The target was a DUF3888 domain-containing protein from Paenibacillus sp. NEAU-GSW1, possibly a single domain of it: MKKTLIMLVIFGTFFSCFTDVNAKPTNDNQVNCDTLEAMFITLLNPLSVEIILERIGGQGMSYSLSDAKILDIERPEVGGFRFITTIRYNSYTGPHNPPYGIEILTYDITASGAKLLNYTHKIIN

The starting design was an 86-residue minibinder: MPESSPELREYVRREIEKVRREVEREGRRPAHRPAAAQFLEQLDEFERELEQADAEEARKIEDDLIQQTVEFKVRARFAERRAAAQ

Computed backbone of the complex, before any changes:
């Protein structure tokens, strides 16, 4: 009975996941990955805007969060809290005019914050 | 029931006007003038786009307004940094 209670706690967590797998999708037990991506990009944006505008802001270029995307997340250490995260932003000139650009930023994210590892800028058109 | 487009358009119009007054005020400083002029042009575009915007378009304009306000503040700070280095 007493060991059954320990297994019940573990099983209860697994049971919640199991019941959702075979039923219709619900949003009451899961954070939507697209929403989490958007929230993360929004939270990171104060740092990204300084980096991007320092490089391309003098050319009158700007960008939008609406089409920003996480391209990759690498977690180099099992169980660690370091994330090498690559994000693409799409840039434009003036009010959404050409020339357009691609801004790819790679961040080293730890408990102390985010630090830029690499920046690639490419003009398209 | 979806939000009323006229009420949302009026809300966003008021937000644009608040930002416009701030940008005009900041643009009195010579270091901020180029960034302010660029943002005032964008505000004119937002007002034009808003005139016939539905609710979804009006929300996108508001999101863009917020982002462009952040960019303006960064541009202004960079311009001050460049002026101080001279």
């Amino acid at each position: 009975m007493k060991k059954t209670l320990i297994m019940l706690v573990i099983f209860g967590t697994f049971f919640s996941c199991f019941t959702d797998v075979n039923a219709k999708p619900t949003n009451d037990n899961q954070v939507n990955c697209d929403t989490l991506e958007a929230m993360f990009i929004t939270l990171l944006n104060p740092l990204s805007v300084e980096i991007i505008l320092e490089r391309i802001g003098g050319q009158g270029m700007s960008y939008s969060l609406s089409d920003a995307k996480i391209l990759d997340i690498e977690r180099p250490e099992v169980g660690g809290f370091r994330f090498i995260t690559t994000i693409r932003y799409n840039s434009y000139t003036g009010p959404h005019n050409p020339p357009y650009g691609i801004e790819i930023l790679t961040y080293d994210i730890t408990a102390s914050g985010a630090k830029l590892l690499n920046y690639t800028h490419k003009i398209i058109n | 029931m979806p939000e009323s487009s006229p009420e949302l358009r009026e809300y966003v119009r008021r937000e644009i006007e608040k930002v416009r007054r701030e940008v005009e005020r900041e643009g009195r400083r010579p270091a901020h003038r180029p960034a302010a002029a660029q943002f005032l042009e964008q505000l004119d575009e937002f007002e034009r786009e808003l005139e016939q915007a539905d609710a979804e378009e009006a929300r996108k304009i508001e999101d863009d307004l917020i982002q462009q306000t952040v960019e303006f503040k960064v541009r202004a700070r960079f311009a001050e940094r460049r002026a101080a280095a001279q």

The target site comprised a helical face (N45, V49, E50, L53, E54, G57), the stretch from G60 to L65, and a patch around Y92 and P95. Binder helix 3 made most of the contacts, while helix 2 reached P95. None of these binders was made or assayed; structures and outcomes alike were computed.

Each mutant was built on and compared with the running best, initially the starting design. Changes were carried forward only where stated.

## Mutant 1

E45L, D64V and Q68N were predicted to be severely damaging. Binder Q68 had hydrogen-bonded to target S62 and Y92, which the shorter asparagine might not reach. The mutant could not be placed reliably, leaving the cause uncertain.

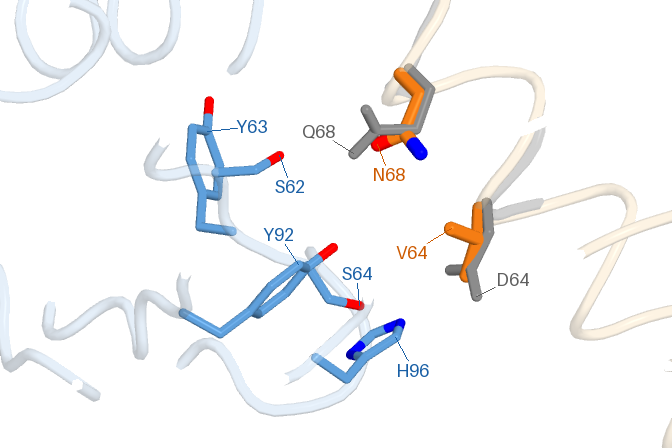
Q68N and D64V on the earlier pose near target S62, S64 and Y92, with old side chains gray, new ones orange and target residues blue. The close-ups each come from a single predicted structure, whose polar contacts are dashed; the description keeps to bonds found in a majority of the models.

## Mutant 2

Q68Y with R77Y was predicted to weaken binding greatly. No dependable complex emerged, but the tyrosines replaced both the hydrogen-bonding glutamine and an arginine that had formed a salt bridge with target E50.

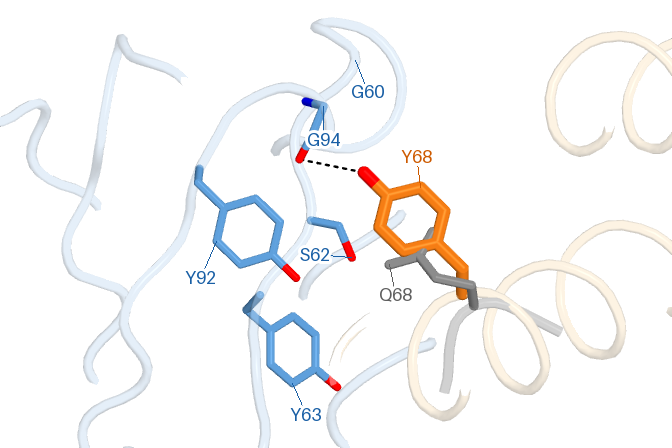
Q68Y near target S62 and Y92.

## Mutant 3

Q67V, E71I and R75Y were expected to give a weaker binder. Valine lost the hydrogen bond to target N45, and isoleucine those to S62 and the Y63 backbone, bonds that hydrocarbon side chains cannot make. The tyrosine bonded to the target backbone at G57 instead of M61.

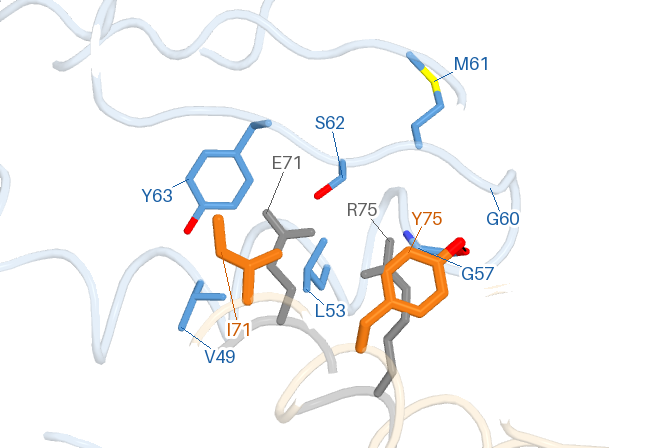
R75Y and E71I near target L53, G57 and Y63.

## Mutant 4

Q38N and V70W were predicted to be deleterious. Binder position 38 gave up a faint contact with target G60. The tryptophan touched target P46 as well as V49, but binder Q68 lost its bond to S62, perhaps because the bulky ring displaced the helix.

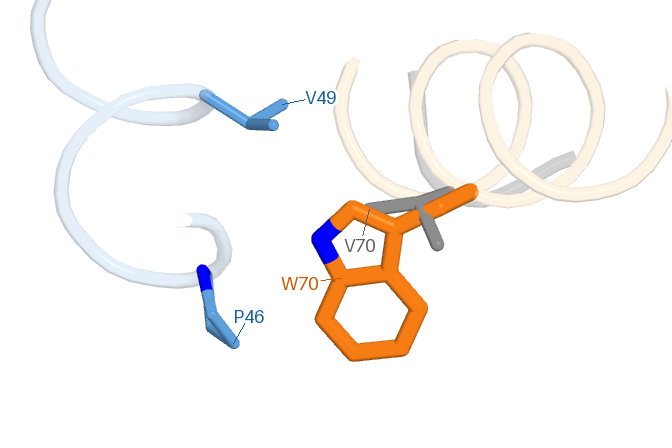
V70W beside target P46 and V49.

## Mutant 5

The prediction for Q67M, Q68R and R81F was much weaker binding. The replaced glutamines had hydrogen-bonded to target N45, S62 and Y92, whereas binder R81 had no lasting partner. Losing the amides may have mattered, though the new arrangement was too uncertain to tell.

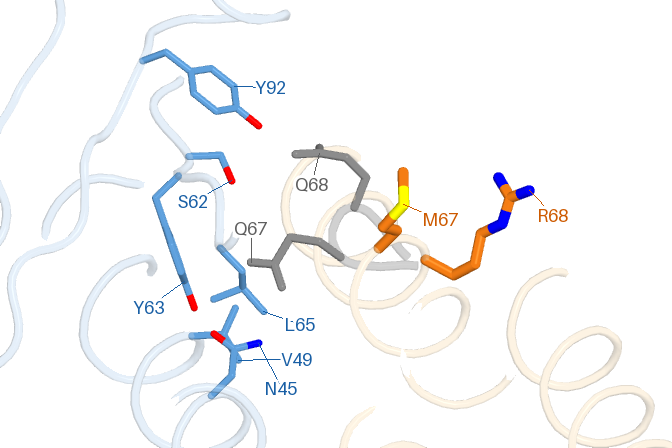
Q67M and Q68R near target N45, S62 and Y92.

## Mutant 6

V70T, V74I and F78L were predicted to weaken binding. Threonine and isoleucine kept their predecessors' partners. Binder F78 had covered target E50, L53 and E54, but leucine reached only E54, suggesting that a broad ring suited this face better.

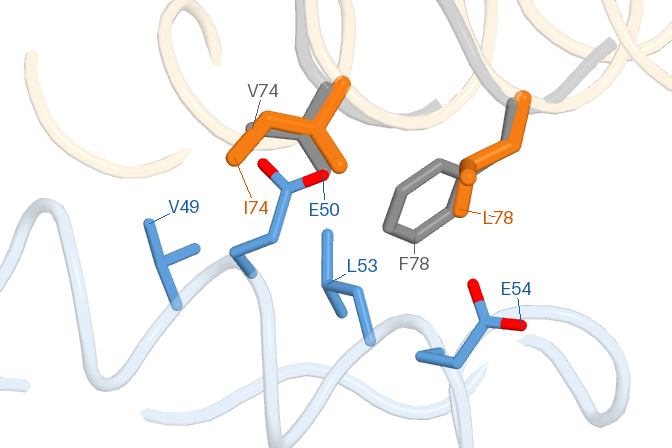
V74I and F78L against target V49, E50, L53 and E54.

## Mutant 7

Q68E and F78Y were predicted to be strongly deleterious. The glutamate kept the bond to target Y92 but lost S62, possibly because it lacks glutamine's hydrogen-bond donor. The tyrosine bonded to target E50 but gave up the hydrophobic contact with L53.

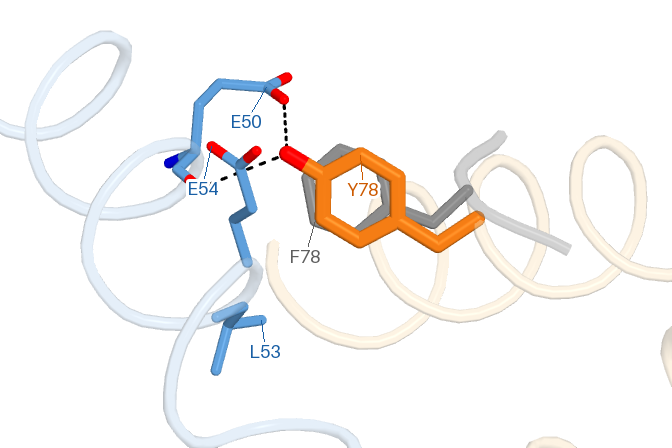
F78Y near target E50, L53 and E54.

## Mutant 8

Q67A with V70L was predicted to be neutral. Alanine lost target N45 and Y63, while leucine stayed against V49. Binder Q68 and E71 also lost hydrogen bonds, but R75 gained one to the target G57 backbone, so gains may have offset losses.

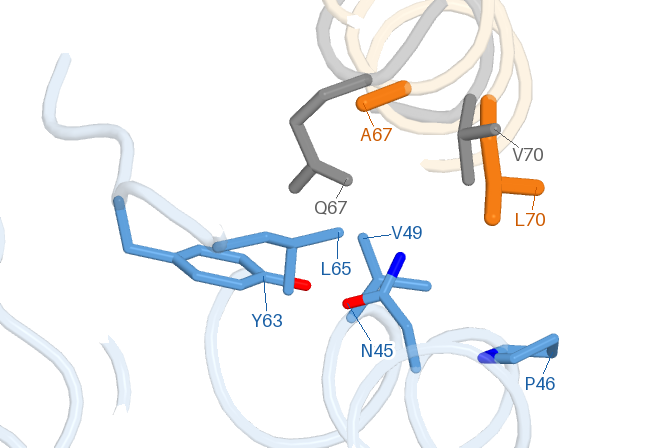
Q67A and V70L near target N45, V49 and Y63.

## Mutant 9

With E71Y and F78L, the design was expected to be a weaker binder. The tyrosine bonded to the backbone of target M61, apparently at the expense of binder R75, and glutamate's bonds to target S62 and Y63 disappeared. Leucine only grazed target L53 and E54.

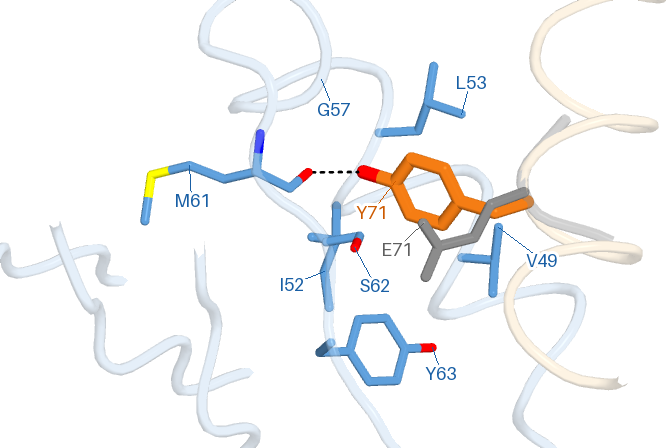
E71Y among target L53, M61, S62 and Y63.

## Mutant 10

T69S and V70L were predicted to be beneficial, and both entered the running best. Binder position 69 had no persistent target contact. Leucine, like valine, rested against target V49 and may have filled the space better, although neither change was tried alone.

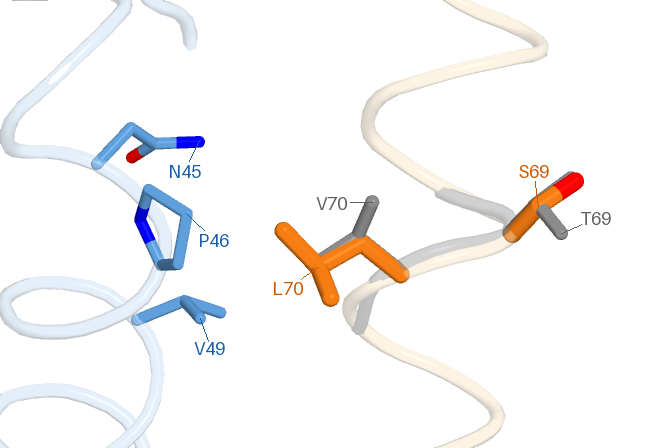
V70L and T69S near target P46 and V49.

## Mutant 11

A31V, F39L and E45A were predicted to strengthen binding and were carried forward. Binder E45 no longer had a stable contact in the running best, whereas alanine met target P95, as binder E41 now did. A small nonpolar side chain may have let helix 2 settle against the proline ring. Positions 31 and 39 held no target contact but could have contributed indirectly.

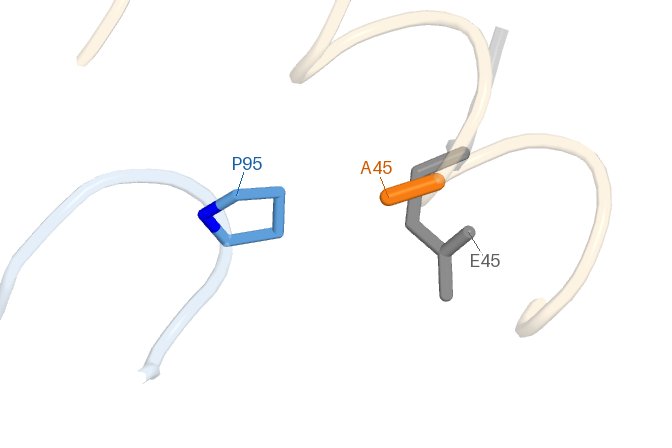
E45A beside target P95.

## Mutant 12

S4N, L8R and E17A were predicted to be tolerated, without gain, and were not kept. These positions, in a binder loop and helix 1, did not engage the target before or after.

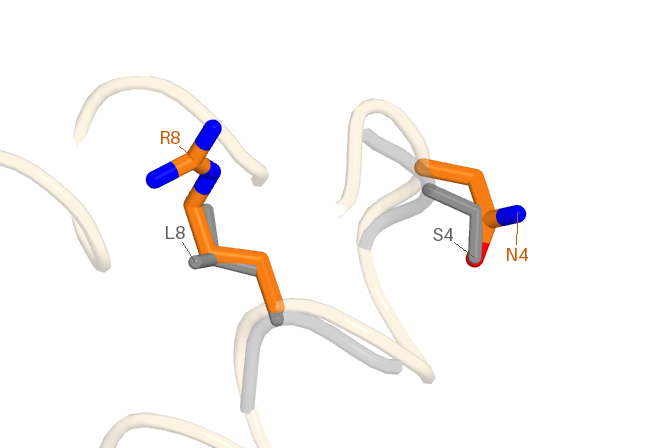
S4N and L8R, with no target residue close enough to draw.

## Mutant 13

E17A, E62Y and A76M were predicted to be advantageous and joined the running best. None of the old or new residues touched the target consistently, so their contacts did not explain the gain.

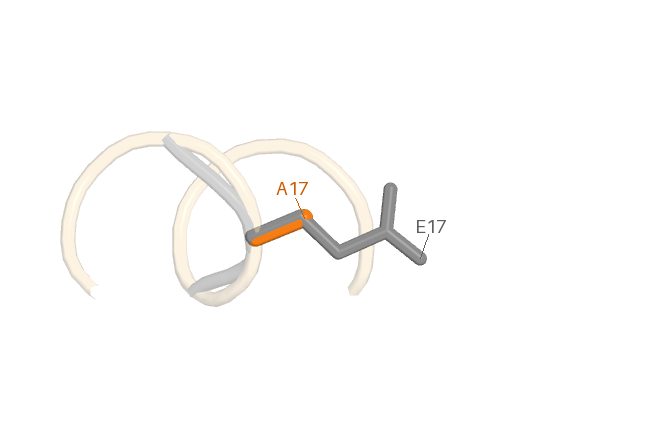
E17A, with no target residue nearby.

## Mutant 14

D64N and Q67K were expected to make a far weaker binder. In the running best, these positions hydrogen-bonded to target S64 and N45, and both links vanished. The lysine bonded to the target Y63 backbone while binder E71 lost its own bond there, suggesting competition.

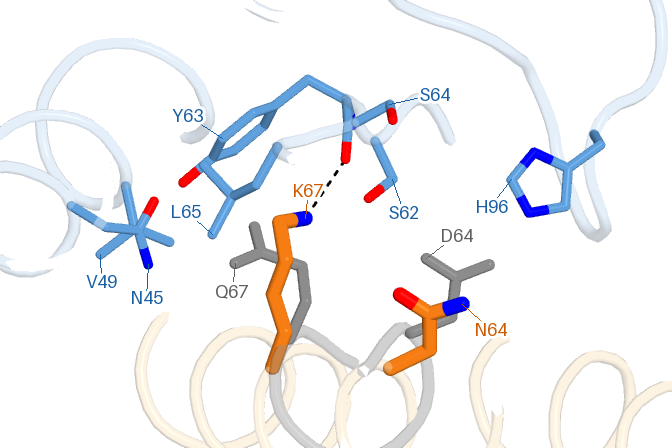
Q67K and D64N near target N45, Y63 and S64.

## Mutant 15

E71Y, R75N and R77Y were predicted to be highly damaging. Binder Y71 touched more target residues than glutamate had, but N75 lost arginine's hydrogen bonds to target G57, M61 and S62. The salt bridges from binder R77 to E50 and from R81, by now engaged, to E54 also went. Extra packing apparently could not replace this polar network.

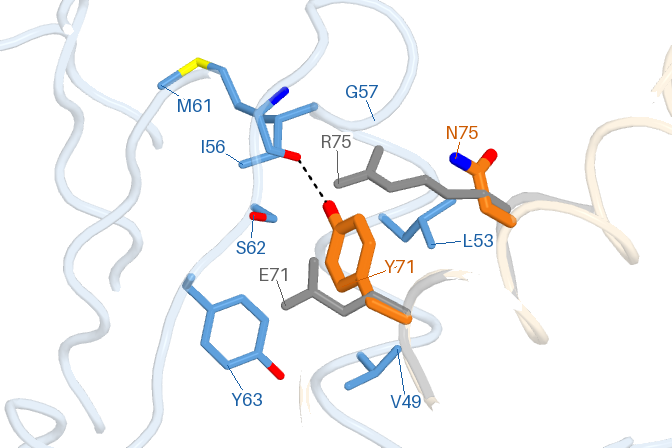
E71Y and R75N near target L53, M61 and S62, with the old binder laid onto the new pose.

## Mutant 16

For L70F and R75N, the prediction was weaker binding. Phenylalanine added contact with target P46, but asparagine, probably too short, merely brushed L53 and G57. Binder E71 also lost its bond to target S62, and R81 its salt bridge.

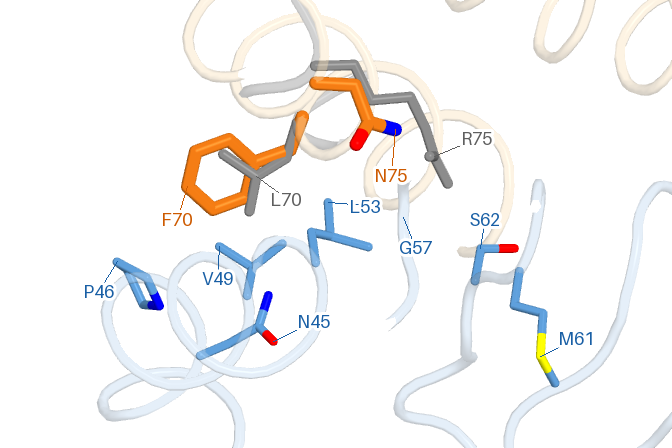
R75N and L70F near target P46, V49, L53 and G57.

## Mutant 17

E41D and E71L were predicted to be deleterious. The shorter aspartate scarcely reached target P95. Leucine lay against target V49, L53 and S62 but could not reproduce glutamate's hydrogen bonds, and binder R75 and Q38 lost bonds too.

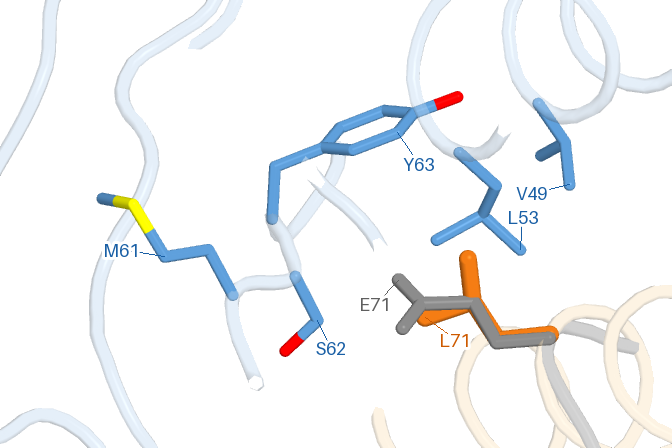
E71L among target V49, L53, S62 and Y63.

## Mutant 18

E71R, F78Y and R81A were predicted to weaken binding sharply. No trustworthy placement was found. Plausible causes included putting a positive donor where glutamate had accepted hydrogen bonds, and removing the salt bridge to target E54.

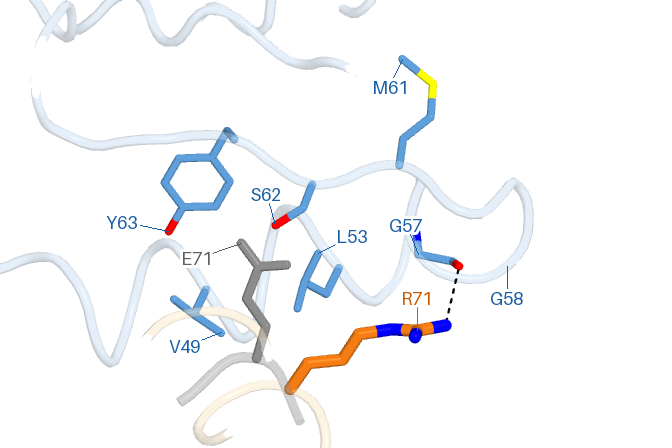
E71R near target S62 and Y63.

## Mutant 19

R77Q and R81A were predicted to be damaging. The arginines had paired with target E50 and E54, respectively. Their neutral replacements made little or no contact, consistent with this acidic patch favoring positive charge.

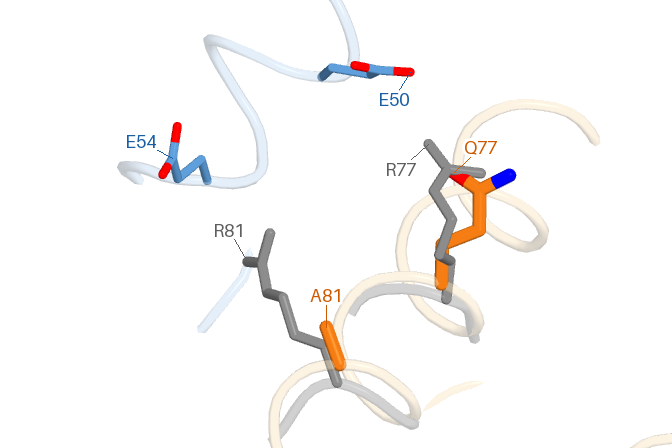
R77Q and R81A opposite target E50 and E54.

## What the target wants

The overall best was mutant 13, which carried E17A, A31V, F39L, E45A, E62Y, T69S, V70L and A76M and was expected to be a far stronger binder than the start: MPESSPELREYVRREIAKVRREVEREGRRPVHRPAAAQLLEQLDAFERELEQADAEEARKIYDDLIQQSLEFKVRMRFAERRAAAQ

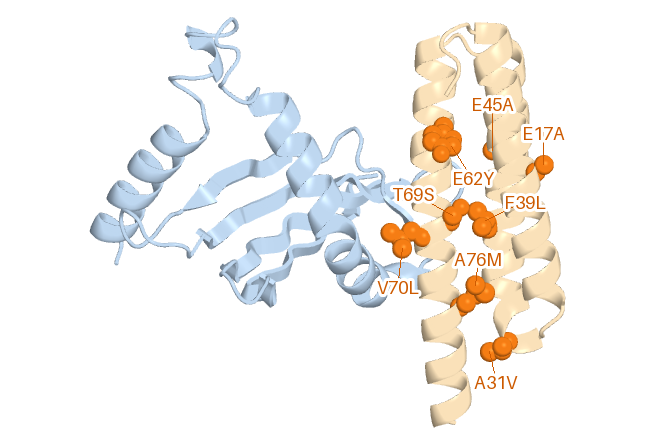
The final complex, with the target pale blue, the binder pale orange and side chains that differ from the start as orange spheres.

The predictions favored a hydrophobic stripe of binder L70, V74 and F78 over target V49 and L53, with helix 2 meeting target P95 through E41, Q42 and a small A45. Beside the stripe, they favored polar side chains with the right reach: binder D64 for target S64, Q67 for N45, Q68 for S62 and Y92, E71 for S62 and the Y63 backbone, and R75 for S62 and the G57 and M61 backbone. Binder R77 and R81 supplied positive charge opposite target E50 and E54.

Because changes came in groups, these preferences remained inferences. Every mutant that replaced binder Q68, E71, R75, R77 or F78 was predicted to bind more weakly, as were those with an aromatic residue at 70. The predictions thus argued against trading the polar network for bulk, and for keeping it while adjusting the residues around it.